Scientist: The target is a MoaD/ThiS family protein from Candidatus Bathyarchaeota archaeon.

Target sequence: MSFLYVVGRGAFRMRIRVEFVGQLREATGCGQTIVDIEKDSSLLDLVRALAKSYGAKFEERVFVIGTANEIVEDLSILLNGRVIPRDKASSTELNDNDTVVLMPEVII

Starting binder: SSEKTNKMIIKLLEELSKIIKKSPEKISEKDRKLFHEVARAIYKKTKSQELKNKLKEFMYVAHKYGGV

A model of the two together, with the target as the first chain:
């Protein structure tokens, strides 16, 4: 029985808890979900995966129109309770069981 | 000074966040909404990015753990 049989596909995947706040709850139809994503995925990769899963209404609220990598200014992203600047999303690595909160701007 | 005031506010937000997380049942929905509105007002006025980020983190805590 080989070592690789035991390690399986699960060793290359992570589970990320995602919470949706405000209008993103309406766009997704849920308050939270668990995303299974490749190990070494960035925060930006997670947002892209979510946009693929939930479609155009979600995509329009998280990405600048015509891009798949420029997060809108009025979205706040929290990783384990800490705000992550949107220009750092592509360089922010995720870990198994991380919690990500997507929160539209809460000020008026 | 303005920077001293901002650091005091940040410390208060951190301590209030700890209280909300530890004992959320002690925070009424009315108080949670008040904390949210005060935080929002400060957010609109401050030019400190550090304070803005702490206010965002606090408003999330107040939203998630406030009330019943």
């Amino acid at each position: 029985m080989s070592f690789l049989y035991v390690v399986g596909r699960g060793a290359f995947r992570m589970r990320i808890r995602v919470e949706f706040v405000g209008q993103l709850r309406e766009a997704t139809g849920c308050g939270q979900t668990i995303v299974d994503i490749e190990k070494d995925s960035s925060l930006l990769d997670l947002v892209r995966a979510l946009a693929k899963s939930y479609g155009a209404k979600f995509e329009e609220r998280v990405f600048v129109i015509g891009t798949a990598n420029e997060i809108v200014e009025d979205l706040s992203i929290l990783l384990n309770g800490r705000v992550i600047p949107r220009d750092k999303a592509s360089s922010t690595e995720l870990n198994d069981n991380d919690t990500v909160v997507l929160m539209p701007e809460v000020i008026i | 000074s303005s920077e001293k005031t901002n650091k005091m506010i940040i410390k208060l937000l951190e301590e209030l966040s700890k209280i909300i997380k530890k004992s959320p049942e002690k925070i009424s929905e009315k108080d949670r909404k008040l904390f949210h509105e005060v935080a929002r007002a400060i957010y609109k006025k401050t030019k400190s990015q550090e304070l803005k980020n702490k206010l965002k983190e606090f408003m999330y805590v107040a939203h998630k753990y406030g009330g019943v």

Colleague: Every structure and binding outcome here comes from computation, not experiment.

Scientist: The first trial makes the binder swaps Y43M, N53H and Y60F. Does predicted binding rise, fall or hold?

Colleague: It falls sharply. In the starting design, our reference, Y43 on helix 2 hydrogen-bonds to the target's E105. On helix 3, N53 rests on the target's V83, while Y60 hydrogen-bonds to its E19 and lies against L78, V101 and M103. The swaps remove both tyrosine hydroxyls, but the variant has no reliable pose, and I can't single out a cause.

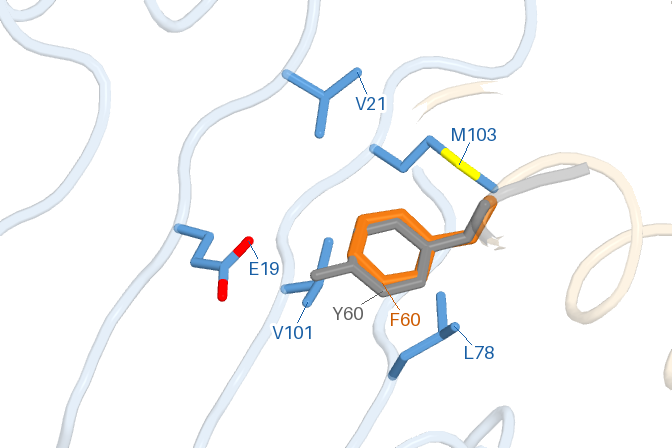
Y60F near the target's E19, L78, V101 and M103, with the old side chain gray, the new one orange and target residues blue. The close-ups each come from a single predicted structure, whose polar contacts are dashed; a bond that most other predictions lack is treated as absent in the text.

Scientist: Is E57S expected to enhance or reduce affinity?

Colleague: It's expected to reduce it greatly. E57, on helix 3, lies along the target's G81, R82 and V83 loop and hydrogen-bonds to the V83 backbone. Serine is probably too short to do that, and the model no longer places the binder with confidence.

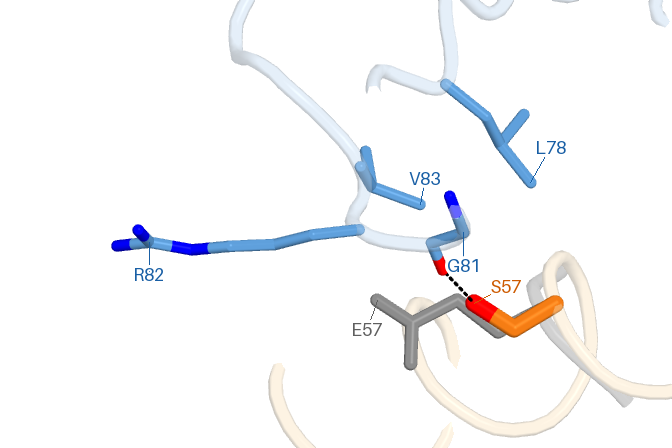
E57S beside the target's G81, R82 and V83.

Scientist: Is E57Y predicted to strengthen or weaken binding?

Colleague: It's predicted to weaken it greatly, again with an uncertain pose. Tyrosine has reach, but replaces a flexible, charged side chain with a bulky ring, which may not suit that loop.

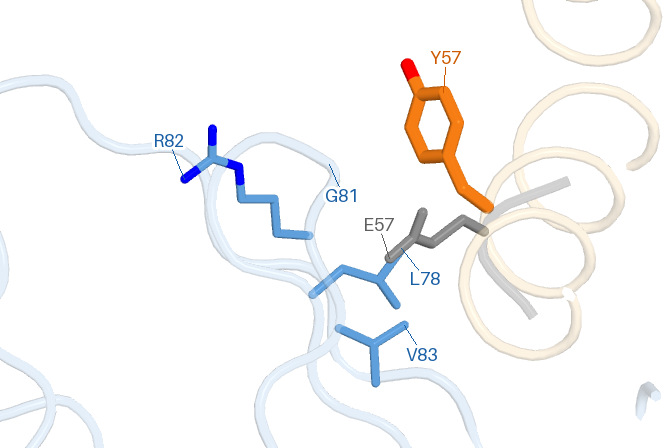
E57Y with the target's L78, G81, R82 and V83.

Scientist: Would ordering K44Q give me a better binder?

Colleague: No, a predicted equivalent, so the reference stays. K44, on helix 2, touches the target's terminal I107 and I108, while glutamine makes no lasting contact. That contact seems dispensable.

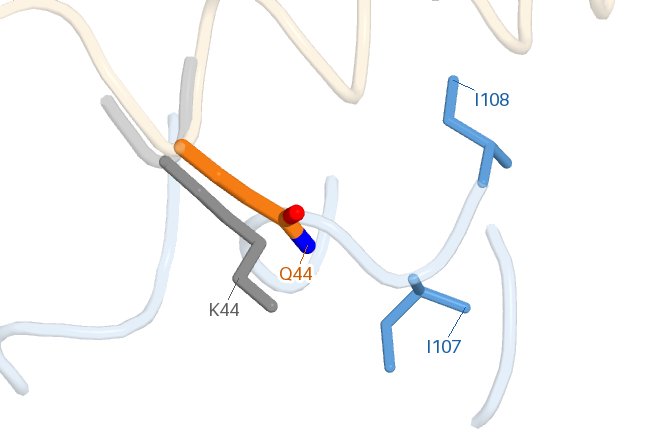
K44Q near the target's I107 and I108.

Scientist: What do Y43T, M59Q and Y60F together do to binding?

Colleague: They lower it, in the prediction. Both tyrosine hydroxyls go again, and M59, on helix 3 against the target's V106, becomes polar. With no dependable pose and several swaps, the cause stays open.

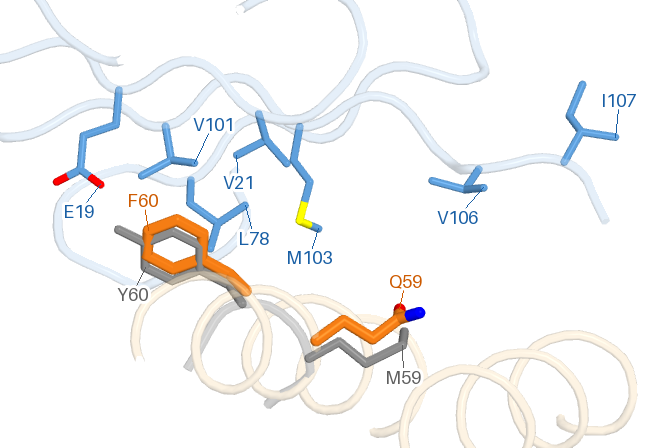
Y60F and M59Q with the target's E19, L78, M103 and V106.

Scientist: Should E57M, Y60W and K64Y enhance or reduce affinity?

Colleague: They're expected to reduce it greatly. They remove E57's carboxylate, enlarge the ring at 60 and give up the salt bridge from K64, on helix 3, to the target's E19. Any of these could matter, and the pose is too uncertain to say more.

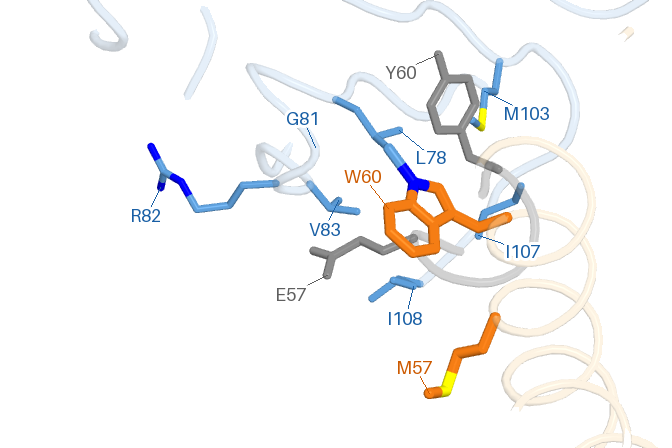
Y60W and E57M near the target's L78, R82, V83 and M103.

Scientist: Do K44L, M59L and Y60T strengthen or weaken binding?

Colleague: They're predicted to weaken it severely, leaving no trustworthy pose. The leucines replace side chains touching the target's tail, and threonine has no ring to cover the target's L78, V101 and M103. I suspect that lost ring, though this trial doesn't isolate it.

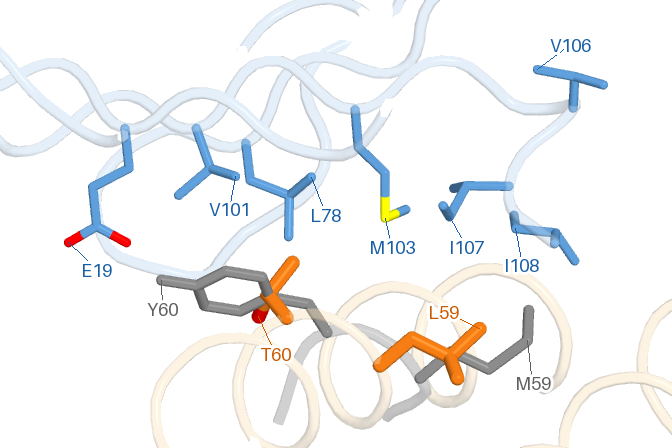
Y60T and M59L with the target's L78, V101, M103 and V106.

Scientist: Would R40I with K64T be a better binder to order?

Colleague: No, it's predicted to be worse. R40, on helix 2, leans on the target's I107, and K64 pairs with its E19. Both long, positive side chains become short and neutral, and the placement turns uncertain, so I can't separate their effects.

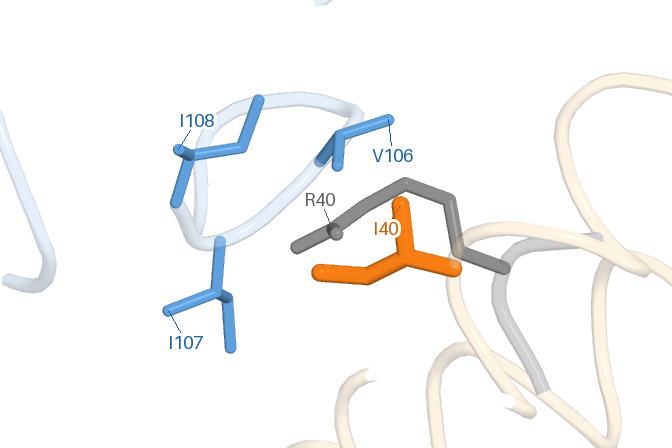
R40I beside the target's V106, I107 and I108.

Scientist: Does K56I raise, lower or preserve binding?

Colleague: It raises predicted binding and becomes the reference. K56, on helix 3, hydrogen-bonds to the target's S76 and touches V83. Isoleucine loses the hydrogen bond but keeps the V83 contact. A compact hydrophobic side chain plausibly suits that valine and avoids partly burying a charge.

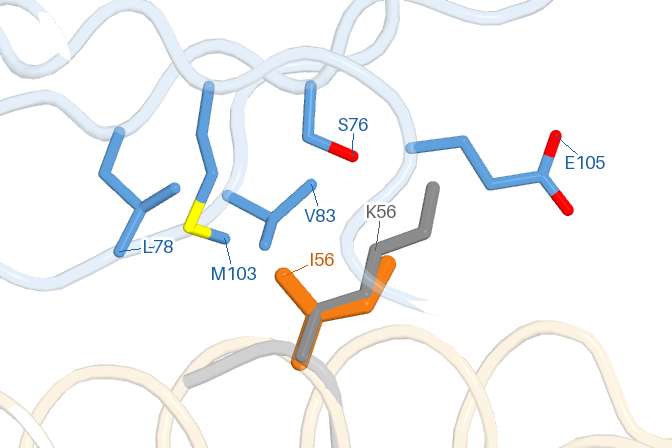
K56I with the target's S76, L78, V83 and M103.

Scientist: On that reference, is E57A enhancing or reducing?

Colleague: It's expected to be strongly reducing. Alanine only grazes the target's L78, G81 and V83, and the backbone hydrogen bond is gone. The binder's Y43 and I56 gain contacts with the target's E105 and S76 respectively, but these apparently can't replace glutamate's hold on the loop.

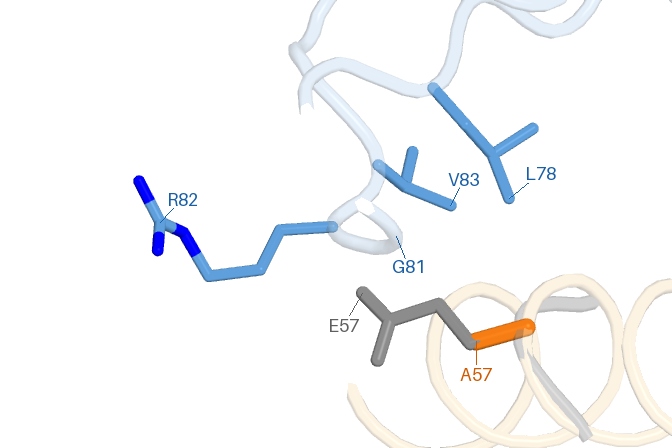
E57A next to the target's L78, G81, R82 and V83.

Scientist: Is I56M predicted to strengthen or weaken binding?

Colleague: It's predicted to weaken it. Methionine keeps the target's V83 and also reaches S76, M103, E105 and I108, so the contacts alone don't explain the loss. Perhaps a long, flexible side chain costs more to hold in place than isoleucine.

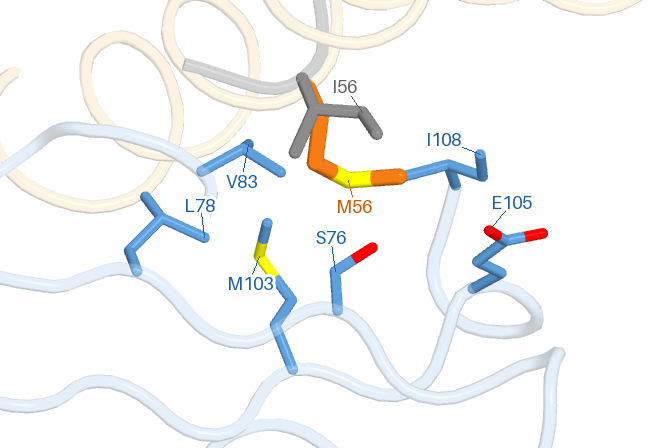
I56M among the target's S76, V83, M103, E105 and I108.

Scientist: Would ordering Y43K, K54R and E57D together improve on the reference?

Colleague: No, the prediction is a worse binder. Y43 has no steady contact in this reference, and K43 gains a salt bridge to the target's E105. R54, on helix 3, loses the lysine's proximity to the target's R82, and the shorter D57 only brushes the loop. The binder shifts, bringing its H36 and R40 onto the target's tail while Y60 leaves the target's L78. Shortening 57 is a plausible cause, but it isn't isolated.

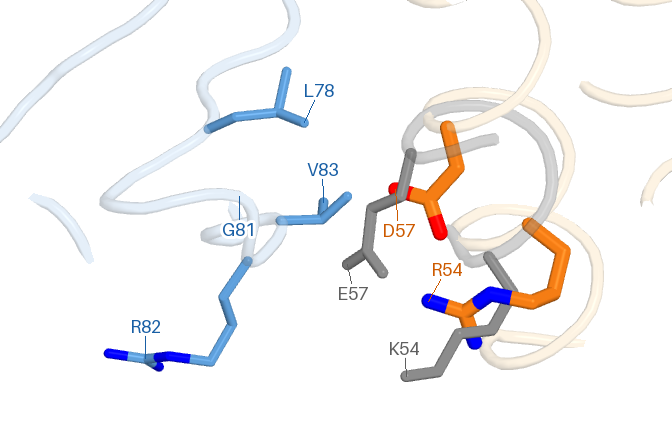
E57D and K54R near the target's G81, R82 and V83.

Scientist: How does binding respond to R40A with K64E?

Colleague: The model has it falling. R40 has no lasting contact in this reference, and alanine picks up the target's I108. E64 loses the salt bridge to the target's E19 and just skims its V21 and R25.

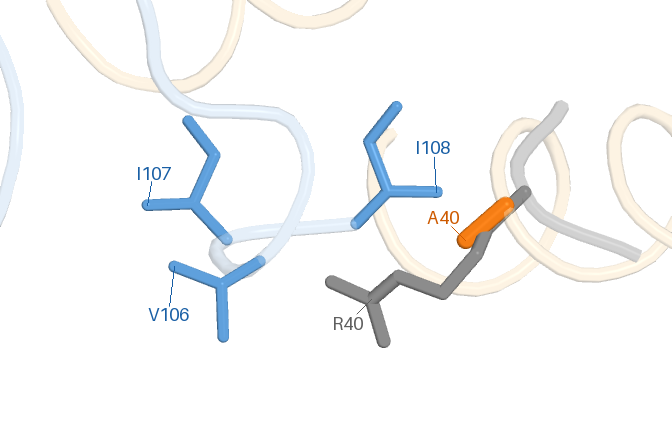
R40A with the target's V106, I107 and I108.

Scientist: Is K64E alone expected to enhance or reduce affinity?

Colleague: It's expected to reduce it, so this swap is enough to cause a loss. The salt bridge to the target's E19 gives way to neighbouring negative charges, which suggests that this position needs a positive one.

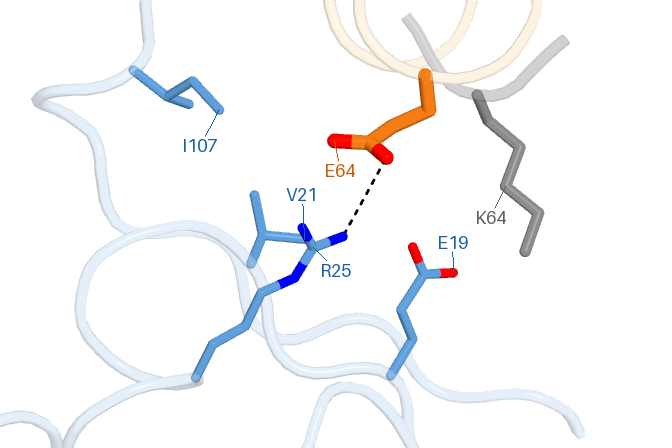
K64E near the target's E19, V21 and R25.

Scientist: Do K30E and I56K strengthen or weaken binding?

Colleague: They're predicted to weaken it. Position 30, on helix 2, makes no steady target contact either way. K56 regains its hydrogen bond to the target's S76 and touches V83 and I108. The loss fits the earlier preference for isoleucine, although K30E could contribute.

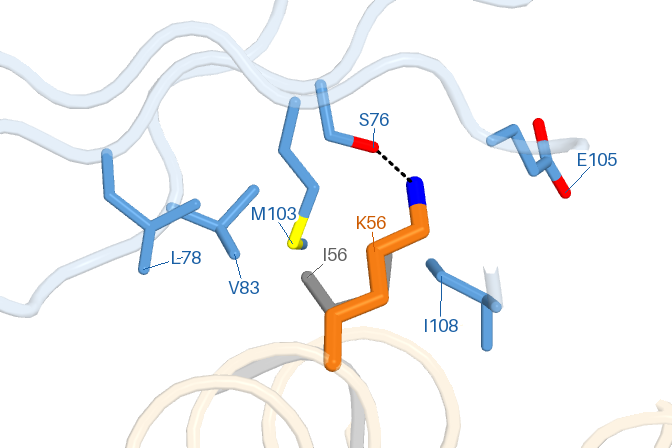
I56K beside the target's S76, V83 and I108.

Scientist: Would ordering K54R with L55I get me a better binder?

Colleague: Yes, a far better one by prediction, and both swaps enter the reference. The contacts don't explain it: R54, like the lysine, sits near the target's positive R82, and neither residue at 55 steadily touches the target. Helix 3 might settle differently, but neither swap is tested alone.

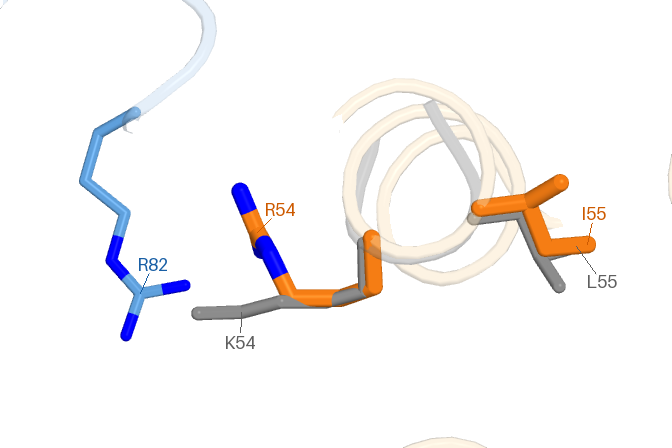
K54R and L55I with the target's R82.

Scientist: Do L13A, H36K and G66L raise, lower or preserve binding?

Colleague: They raise it in the model, and all are carried forward. Positions 13, on helix 1, and 66, on helix 3, have no steady target contact before or after. K36, on helix 2, now grazes the target's I107, and the binder's H63 gains contact with the target's V21. Replacing glycine may steady helix 3, though no single swap can take the credit.

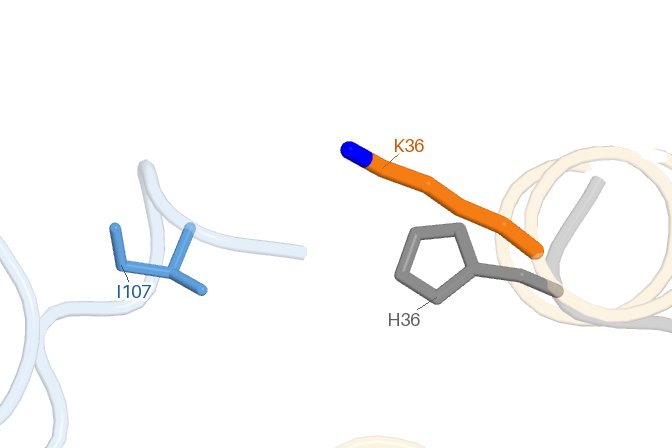
H36K near the target's I107.

Scientist: Is N53D enhancing or reducing?

Colleague: It's expected to be neither, so N53 stays. Aspartate has much the same shape as asparagine and rests on the target's V83 too, and its charge seems to matter little.

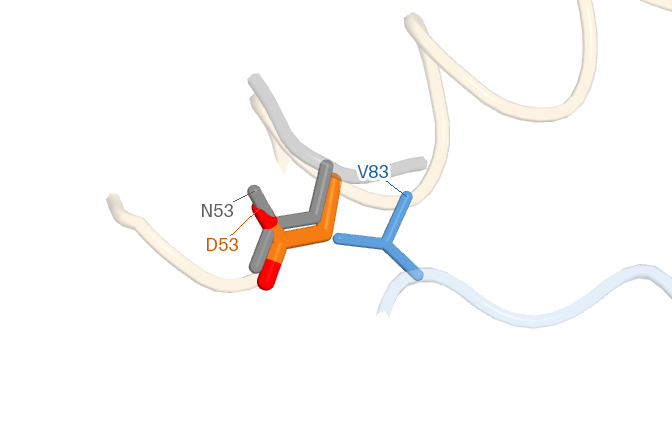
N53D beside the target's V83.

Scientist: Are R40M, N53I and I56F predicted to strengthen or weaken binding?

Colleague: They're predicted to weaken it greatly, with no credible pose. In this reference, R40 hydrogen-bonds to the backbone of the target's I108, which methionine's side chain can't do. N53 and I56 both touch the target's V83, where isoleucine and phenylalanine might crowd each other, but the effects can't be separated.

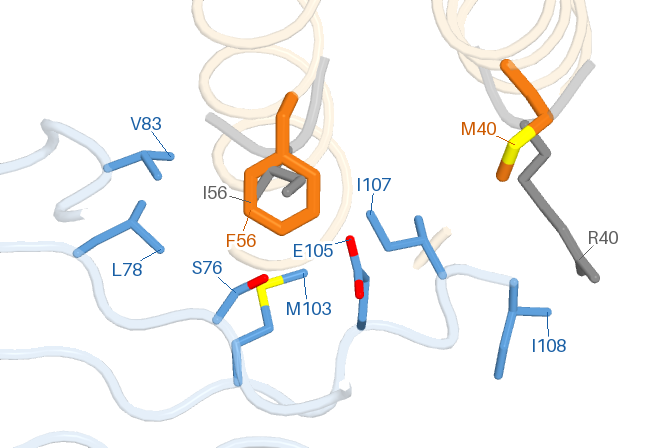
I56F and R40M with the target's V83, M103, I107 and I108.

Scientist: Which design comes out best overall?

Colleague: The one carrying L13A, H36K, K54R, L55I, K56I and G66L. It's predicted to bind far better than the start, with a confidently modelled interface.

Final binder: SSEKTNKMIIKLAEELSKIIKKSPEKISEKDRKLFKEVARAIYKKTKSQELKNRIIEFMYVAHKYLGV

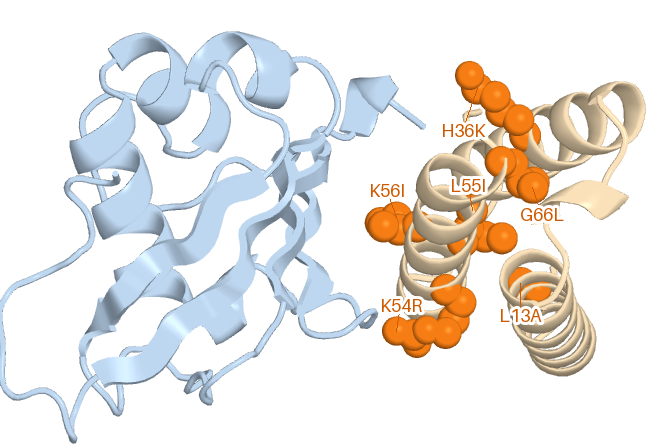
The final complex, with the target pale blue, the binder pale orange and the side chains that differ from the start as orange spheres.

Scientist: So what does this target want from a binder?

Colleague: The predictions favor an interface carried mainly by helix 3. They favor glutamate at 57, which hydrogen-bonds to the target's V83 backbone and, in the final model, forms a salt bridge with R82. They also favor a compact hydrophobic isoleucine at 56 against the target's V83, and a positive lysine at 64 opposite its E19. Tyrosine at 60 covers the target's L78, V101 and M103 while hydrogen-bonding to E19. Every variant replacing it fares worse, though always alongside other swaps.

Around that core, the binder's R40 and Y43 hold the target's I108 and E105, and H63 meets its V21. Position 53 accepts asparagine or aspartate, and 44 tolerates glutamine. R54 with I55 is favored as a pair, as are A13, K36 and L66 as a group. The predictions argue against shortening 57 or making it aromatic, putting a long, flexible side chain at 56, and placing a negative charge at 64.